Substitutions in a minibinder against a Streptomyces antitoxin domain

The target was an antitoxin Xre/MbcA/ParS toxin-binding domain-containing protein from Streptomyces.

Target sequence: MTTHPHVASINLEHFGFNSSDLPDDNALQQQVKEIICLLQRKLYDQGVRQWMTGPNVRLNGATPRDVLRHDKDVEAVKEAAEAYLQGDYT

Starting binder sequence: MSEKRRFKIGRKISKIYRKLSEIESEEAAYYQQGIHILAFGRPSPDADDARRRVRRFERKMRRDRKLDARIRRLIKRAIRLLKKLKGQ

Here is the predicted structure of the unmutated complex.
Amino acid sequence: MTTHPHVASINLEHFGFNSSDLPDDNALQQQVKEIICLLQRKLYDQGVRQWMTGPNVRLNGATPRDVLRHDKDVEAVKEAAEAYLQGDYT
Amino acid sequence: MSEKRRFKIGRKISKIYRKLSEIESEEAAYYQQGIHILAFGRPSPDADDARRRVRRFERKMRRDRKLDARIRRLIKRAIRLLKKLKGQ
């Protein structure tokens, strides 16, 4: 099963992750790209960047970017993204 | 509407988003996420649908008897800006 071509092309620096923010770990970087791709289903890039850098109550006030950078908690951020995308806000 | 004005409206909505994030409650998070998807979500192919979504969100806010006054004030401001953005 090949990775979706759009996911492979995601530039993490475009979304606020520099080379030191994520470990030299291709699996972690791939998982973060998959979260970005998931958000892009409903948000354009400015919206994704704002979500990633905004304090999030599901993350106890931390931003998704900081949780990924400091705690490497991909599952918590993925769950927050899924809840955001499935919320009945409208 | 001009691109410059659209950008300014987006910046104002982003400020409201940040103020809501400082209110640590599930209720604030709910409305914060609502204004975010309405403002920065991918455009609806149906402009009438986009406007209907903003009105439905407004009605939900107005019917929420227990909504904190700070949140209500911020969301009312965001709704006025969203209506401008969606051409209402």

All structures and outcomes were computed by prediction, and none was confirmed by experiment.

Trial 1. R42K changed a binder loop residue that hydrogen-bonded to the backbone of target Q40 and K42 and lay against target K42 and L43. It yielded a binder predicted to grip the target more firmly than the starting design. The lysine kept those contacts and also reached target Y44, perhaps because its slimmer tip fitted the loop better at the same charge. This variant became the incumbent.

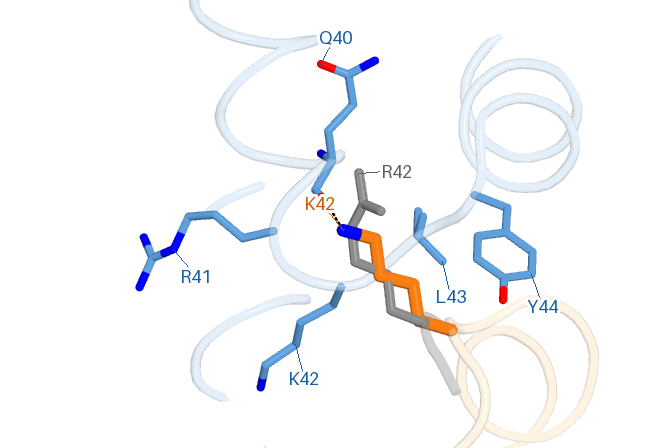
R42K beside target Q40 to Y44, with the old side chain gray, the new one orange and target residues blue. Only one of the repeated predictions is pictured each time, with dashes for its possible hydrogen bonds; only those that persist from model to model count as bonds in the text.

Trial 2. R18F replaced a helix 1 arginine that rested on target P55. The predicted binding call was much weaker than for the incumbent. The phenylalanine only grazed target Q50, T53 and G54, and the binder lost contacts with target V57 and R58, including a salt bridge from its E26. A rigid ring probably could not follow the surface as the flexible arginine had.

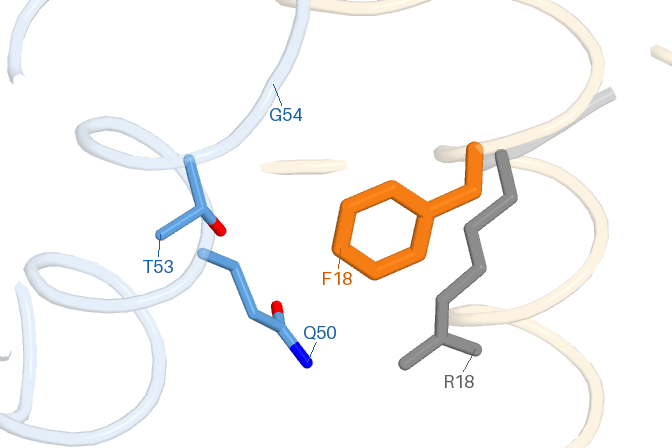
R18F with target Q50, T53 and G54.

Trial 3. Q33E altered a helix 2 glutamine that lay against target Y84 and Y89, hydrogen-bonding to the backbone of the first and to the second. According to the prediction, the variant bound far better than the incumbent. The glutamate stayed against both tyrosines, kept the bond to Y89 and formed a salt bridge with target R58. Adding a complementary charge with little change in shape apparently outweighed the lost hydrogen bonds to the target backbone at Y84 and, from binder K60, at D88. The incumbent now carried R42K and Q33E.

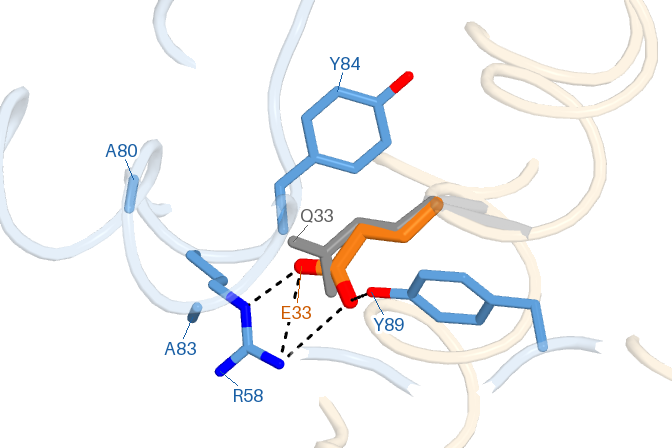
Q33E with target R58, Y84 and Y89.

Trial 4. A39Y enlarged a helix 2 residue that had no lasting contact with the target. The resulting binder was predicted to hold on far less firmly than the incumbent. The tyrosine found no partner either, while binder Y17 left target G54 and binder F57 left target Y89. The extra bulk may have disturbed the binder's own packing.

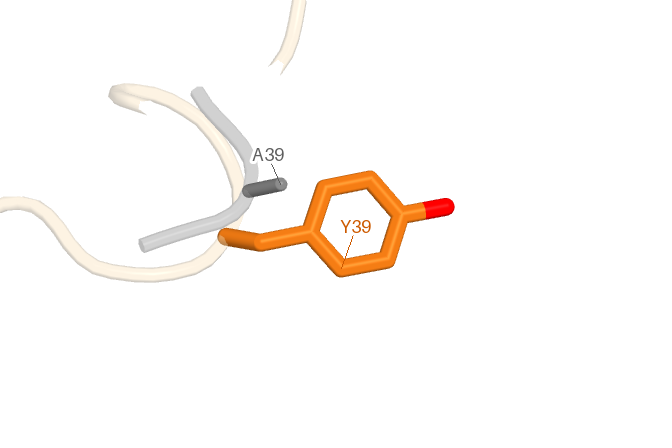
A39Y, with no target residue near enough to be drawn.

Trial 5. I23M changed a binder loop residue that only brushed target V57. Predicted binding was greatly weakened relative to the incumbent. The methionine made no persistent target contact. Binder S14 and Y17 gained contacts with target Q50, but binder Y17, A28 and A29 lost theirs with target G54, V57 and R58, respectively. The branched isoleucine may have helped set the turn between helices 1 and 2.

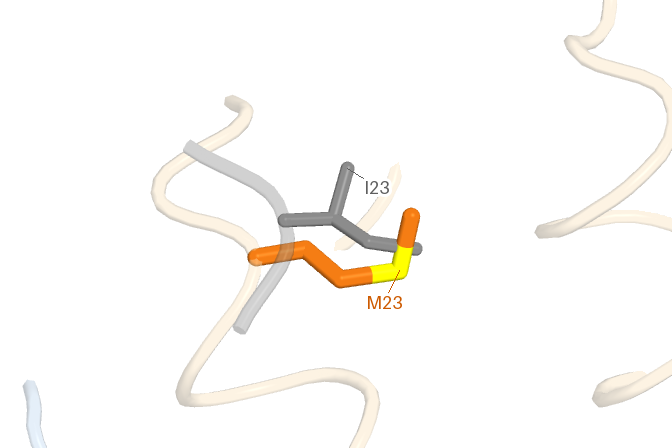
I23M, with no target residue in drawing range.

Trial 6. Q32I replaced a helix 2 glutamine that lay against target V57 and hydrogen-bonded to the backbone of target P55 and V57. The prediction had this variant binding far worse than the incumbent. The isoleucine did not engage the target, and neighbouring binder A28 and A29 lost contacts too. A hydrocarbon side chain cannot make those hydrogen bonds, which probably held this target loop against the binder.

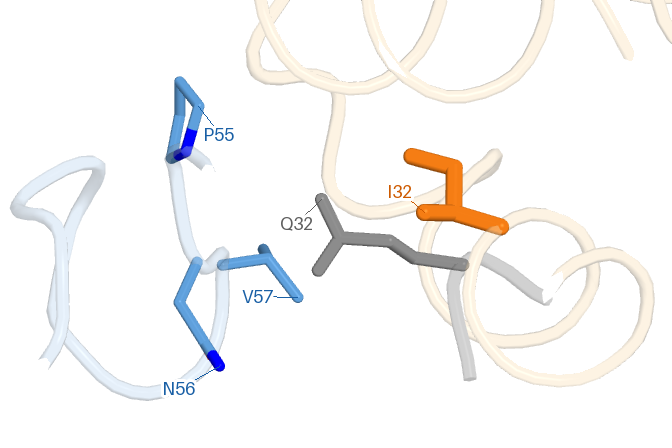
Q32I with target P55, N56 and V57.

Trial 7. I23K put a charge in place of the loop isoleucine at the edge of target V57. It gave a binder expected to grip much less firmly than the incumbent. Like methionine, lysine had no regular target partner, and the same contacts with target G54, V57 and R58 disappeared. Since neutral and charged replacements both scored poorly, the loss of isoleucine's shape seemed a likelier cause than charge.

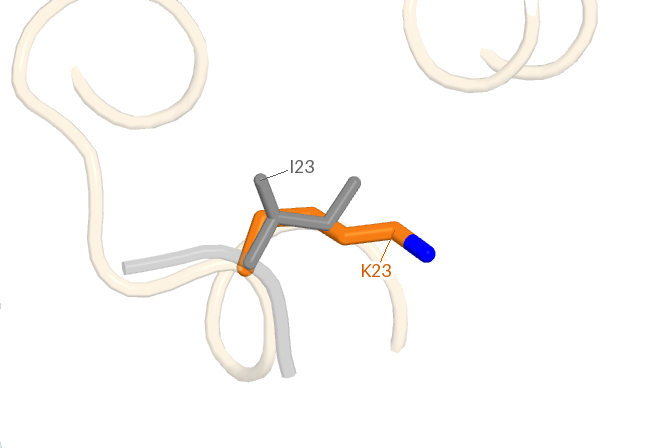
I23K, with no target residue close enough to show.

Trial 8. S21Y enlarged a helix 1 serine that sat against target P55. The computed binding call fell far below the incumbent's. No reliable placement of the binder emerged, so new contacts could not be assigned. Possibly a tyrosine ring needed more room than this close approach allowed.

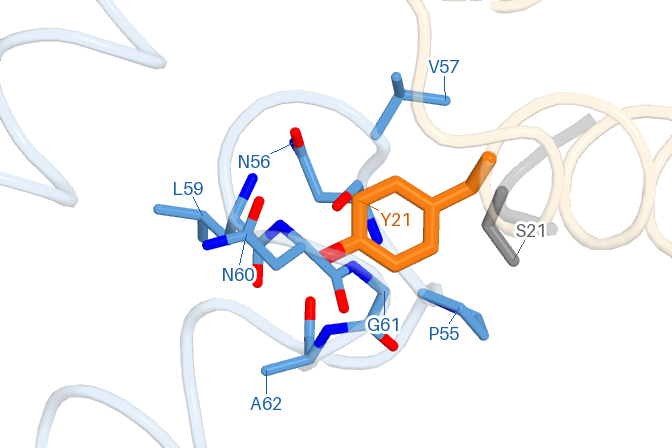
S21Y laid onto the earlier pose, near target P55, N56, V57 and G61.

Trial 9. A29M lengthened a helix 2 alanine that touched target V57 and R58. According to the prediction, the variant bound much worse than the incumbent. The methionine retained only V57, and binder A28 and Q32 both lost their hold on that valine. The longer side chain probably wedged the helix away from a loop that alanine had let it approach.

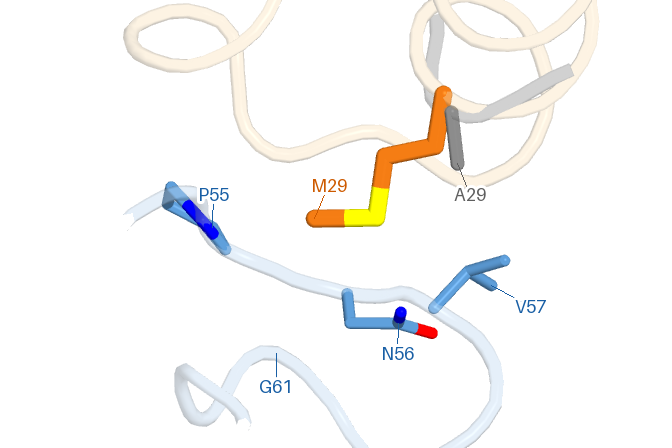
A29M with target P55, N56, V57 and G61.

Trial 10. L38Y changed a helix 2 leucine with no consistent target contact. It produced a binder predicted to grip less firmly than the incumbent, though the drop was smaller than in the earlier losses. The tyrosine just reached target Y89, while binder R53 came off target T90. The ring may have unsettled the fit at the target's C-terminus while adding little contact of its own.

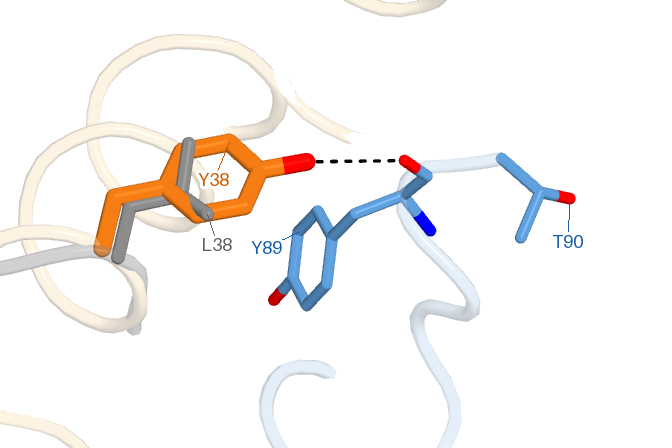
L38Y with target Y89 and T90.

Trial 11. F40H exchanged the helix 2 phenylalanine lying against target Q50 for a smaller, polar ring. Predicted binding was sharply weakened relative to the incumbent. The model could not place the variant with confidence. Histidine probably offered too little nonpolar surface to stand in for phenylalanine.

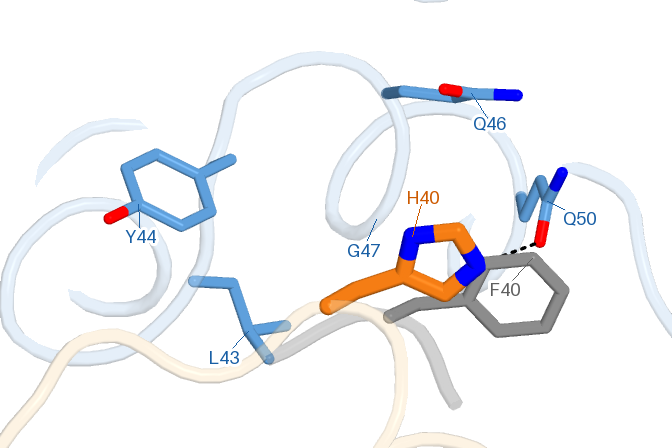
F40H with target L43, Y44, Q46, G47 and Q50.

Trial 12. F40L replaced the same ring on target Q50 with an aliphatic side chain. In the prediction, the variant bound far worse than the incumbent. Its position on the target was again uncertain. Together with F40H, this suggested that neither a ring nor hydrophobicity alone sufficed, and that the site favored phenylalanine's broad, nonpolar face.

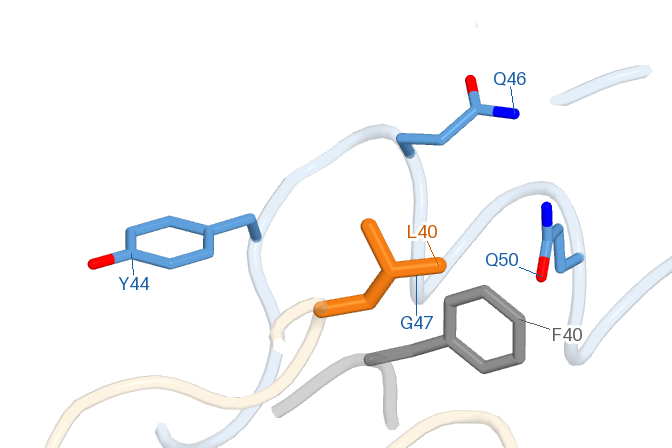
F40L with target Y44, Q46, G47 and Q50.

Trial 13. Y30V shortened a helix 2 tyrosine that rested on target Y89 and hydrogen-bonded to the backbone of target D88. It yielded a binder with a much looser predicted grip than the incumbent's. The binder shifted on the target, the valine met target V57 instead, and binder Y17, S21 and A28 lost contacts. Tyrosine's reach and hydroxyl had probably helped fix the binder's orientation against the target's tail.

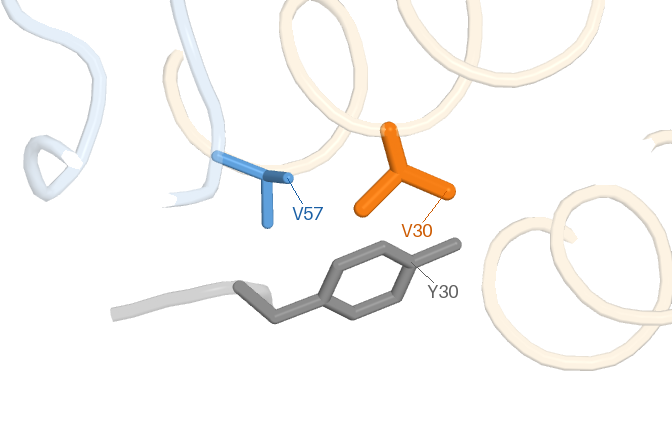
Y30V with target V57.

Trial 14. R56I replaced a helix 3 arginine that lay along T90, the last residue of the target sequence. The predicted call was a large loss of binding against the incumbent. No trustworthy pose was obtained. A long, positive side chain may have suited a tail carrying target D88 and the terminal carboxylate better than a short, nonpolar one.

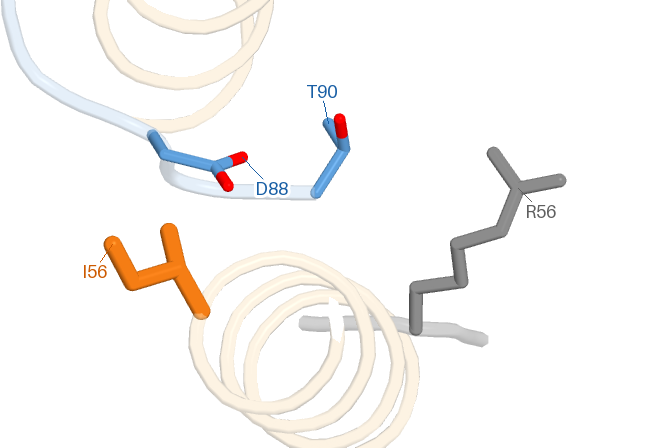
R56I laid onto the earlier pose, near target D88 and T90.

Trial 15. S25A removed the hydroxyl from a binder loop serine that made only glancing contact with target V57. According to the prediction, the variant bound far worse than the incumbent. The docking became uncertain, which so faint a contact did not explain. Serines just ahead of a helix often cap it, and this one may have steadied the start of helix 2.

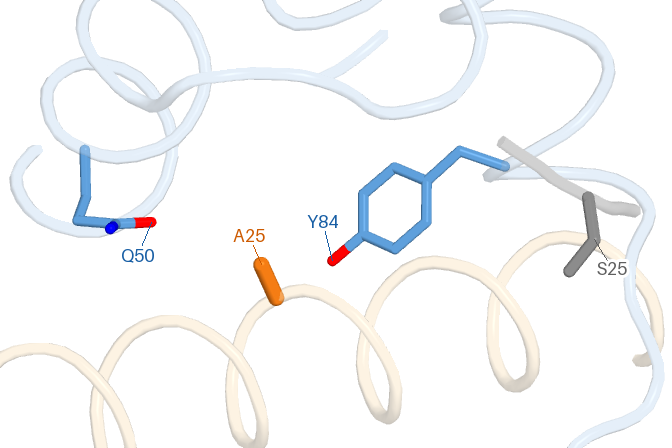
S25A laid onto the earlier pose, with target Q50 and Y84.

Trial 16. S21F placed a phenylalanine where the helix 1 serine met target P55. The resulting binder was predicted to hold the target much less firmly than the incumbent. The ring kept P55 and added target G61, but binder Y17, A28 and A29 lost their contacts along the same target loop. As with S21Y, aromatic bulk seemed the likely problem, with the local gain costing fit nearby.

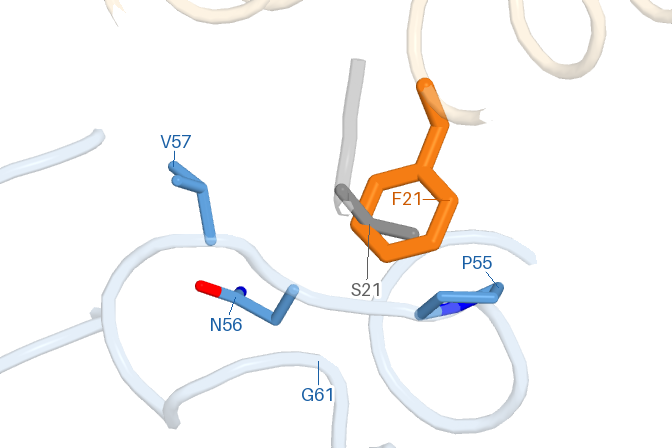
S21F with target P55, N56, V57 and G61.

Trial 17. Y17Q replaced a helix 1 tyrosine that lay over target G54. Computed binding dropped steeply relative to the incumbent. The prediction did not settle on a credible binding mode. Glycine leaves the backbone exposed to a flat ring, and a flexible, polar glutamine probably covered it poorly.

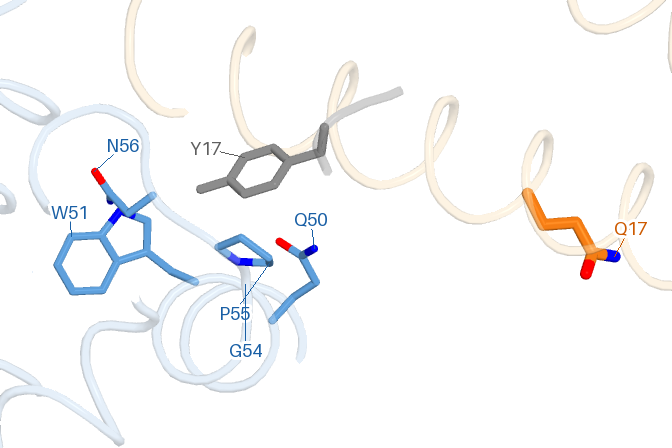
Y17Q laid onto the earlier pose, near target Q50, W51, G54 and P55.

Trial 18. Q32M put a nonpolar side chain of similar length in place of the glutamine bonded to the backbone of target P55 and V57. The variant was predicted to bind far worse than the incumbent. The methionine formed no stable target contact, and contacts with target G54, V57 and R58 were lost elsewhere. Both branched and flexible nonpolar replacements had now fared badly, pointing to the amide's hydrogen bonds as the missing feature.

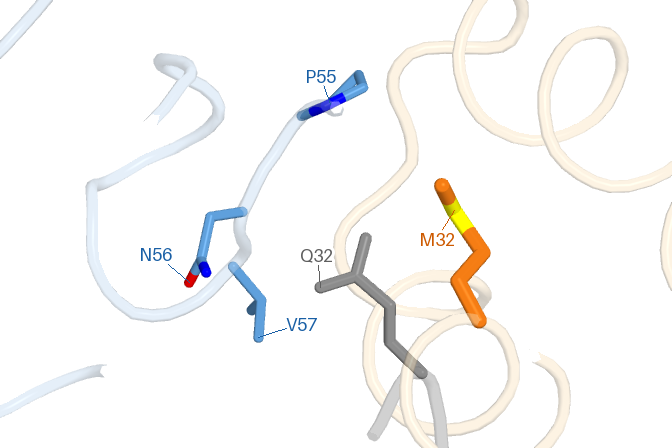
Q32M with target P55, N56 and V57.

Trial 19. H36N changed a helix 2 histidine that nestled among target L43, G47, W51 and Y84 and hydrogen-bonded to Y84. It gave a binder expected to grip far less firmly than the incumbent. The modelled complex was too uncertain to read contacts from. Asparagine can hydrogen-bond, but it probably lacked the reach and ring surface to fill this pocket.

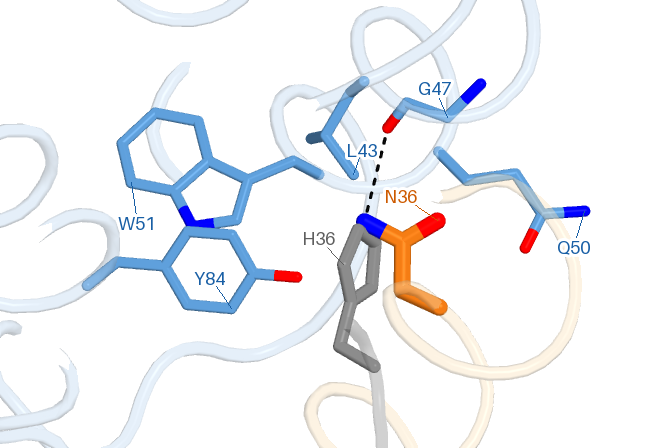
H36N with target L43, G47, Q50, W51 and Y84.

The best design was that of trial 3, carrying only R42K and Q33E. It was predicted to bind far better than the starting design, through a confidently modelled interface.

Final binder sequence: MSEKRRFKIGRKISKIYRKLSEIESEEAAYYQEGIHILAFGKPSPDADDARRRVRRFERKMRRDRKLDARIRRLIKRAIRLLKKLKGQ

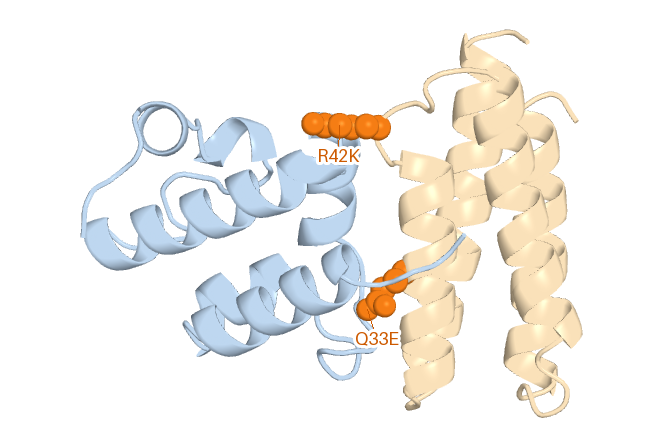
The final complex, with the target pale blue, the binder pale orange and the substituted side chains as orange spheres.

The predictions favored an interface centred on binder helix 2. There they preferred a glutamate at 33 to pair with target R58, a histidine at 36 in the pocket by target W51 and Y84, and a phenylalanine at 40 against target Q50. Binder I37 also lay against target K42, Y84 and Y89, but was never varied. In the following binder loop, lysine was preferred to arginine at 42.

Along the target loop from G54 to R58, the predictions favored an aromatic ring at binder 17, a flexible arginine at 18, small side chains at 21 and 29, and a glutamine at 32 to bond with the backbone. At the target's tail they favored a tyrosine at binder 30 and an arginine at 56.

They disfavored added bulk at binder 21, 29, 38 and 39, nonpolar replacements for hydrogen-bonding side chains, and the changes tried at binder I23 and S25, even though those loop residues hardly met the target.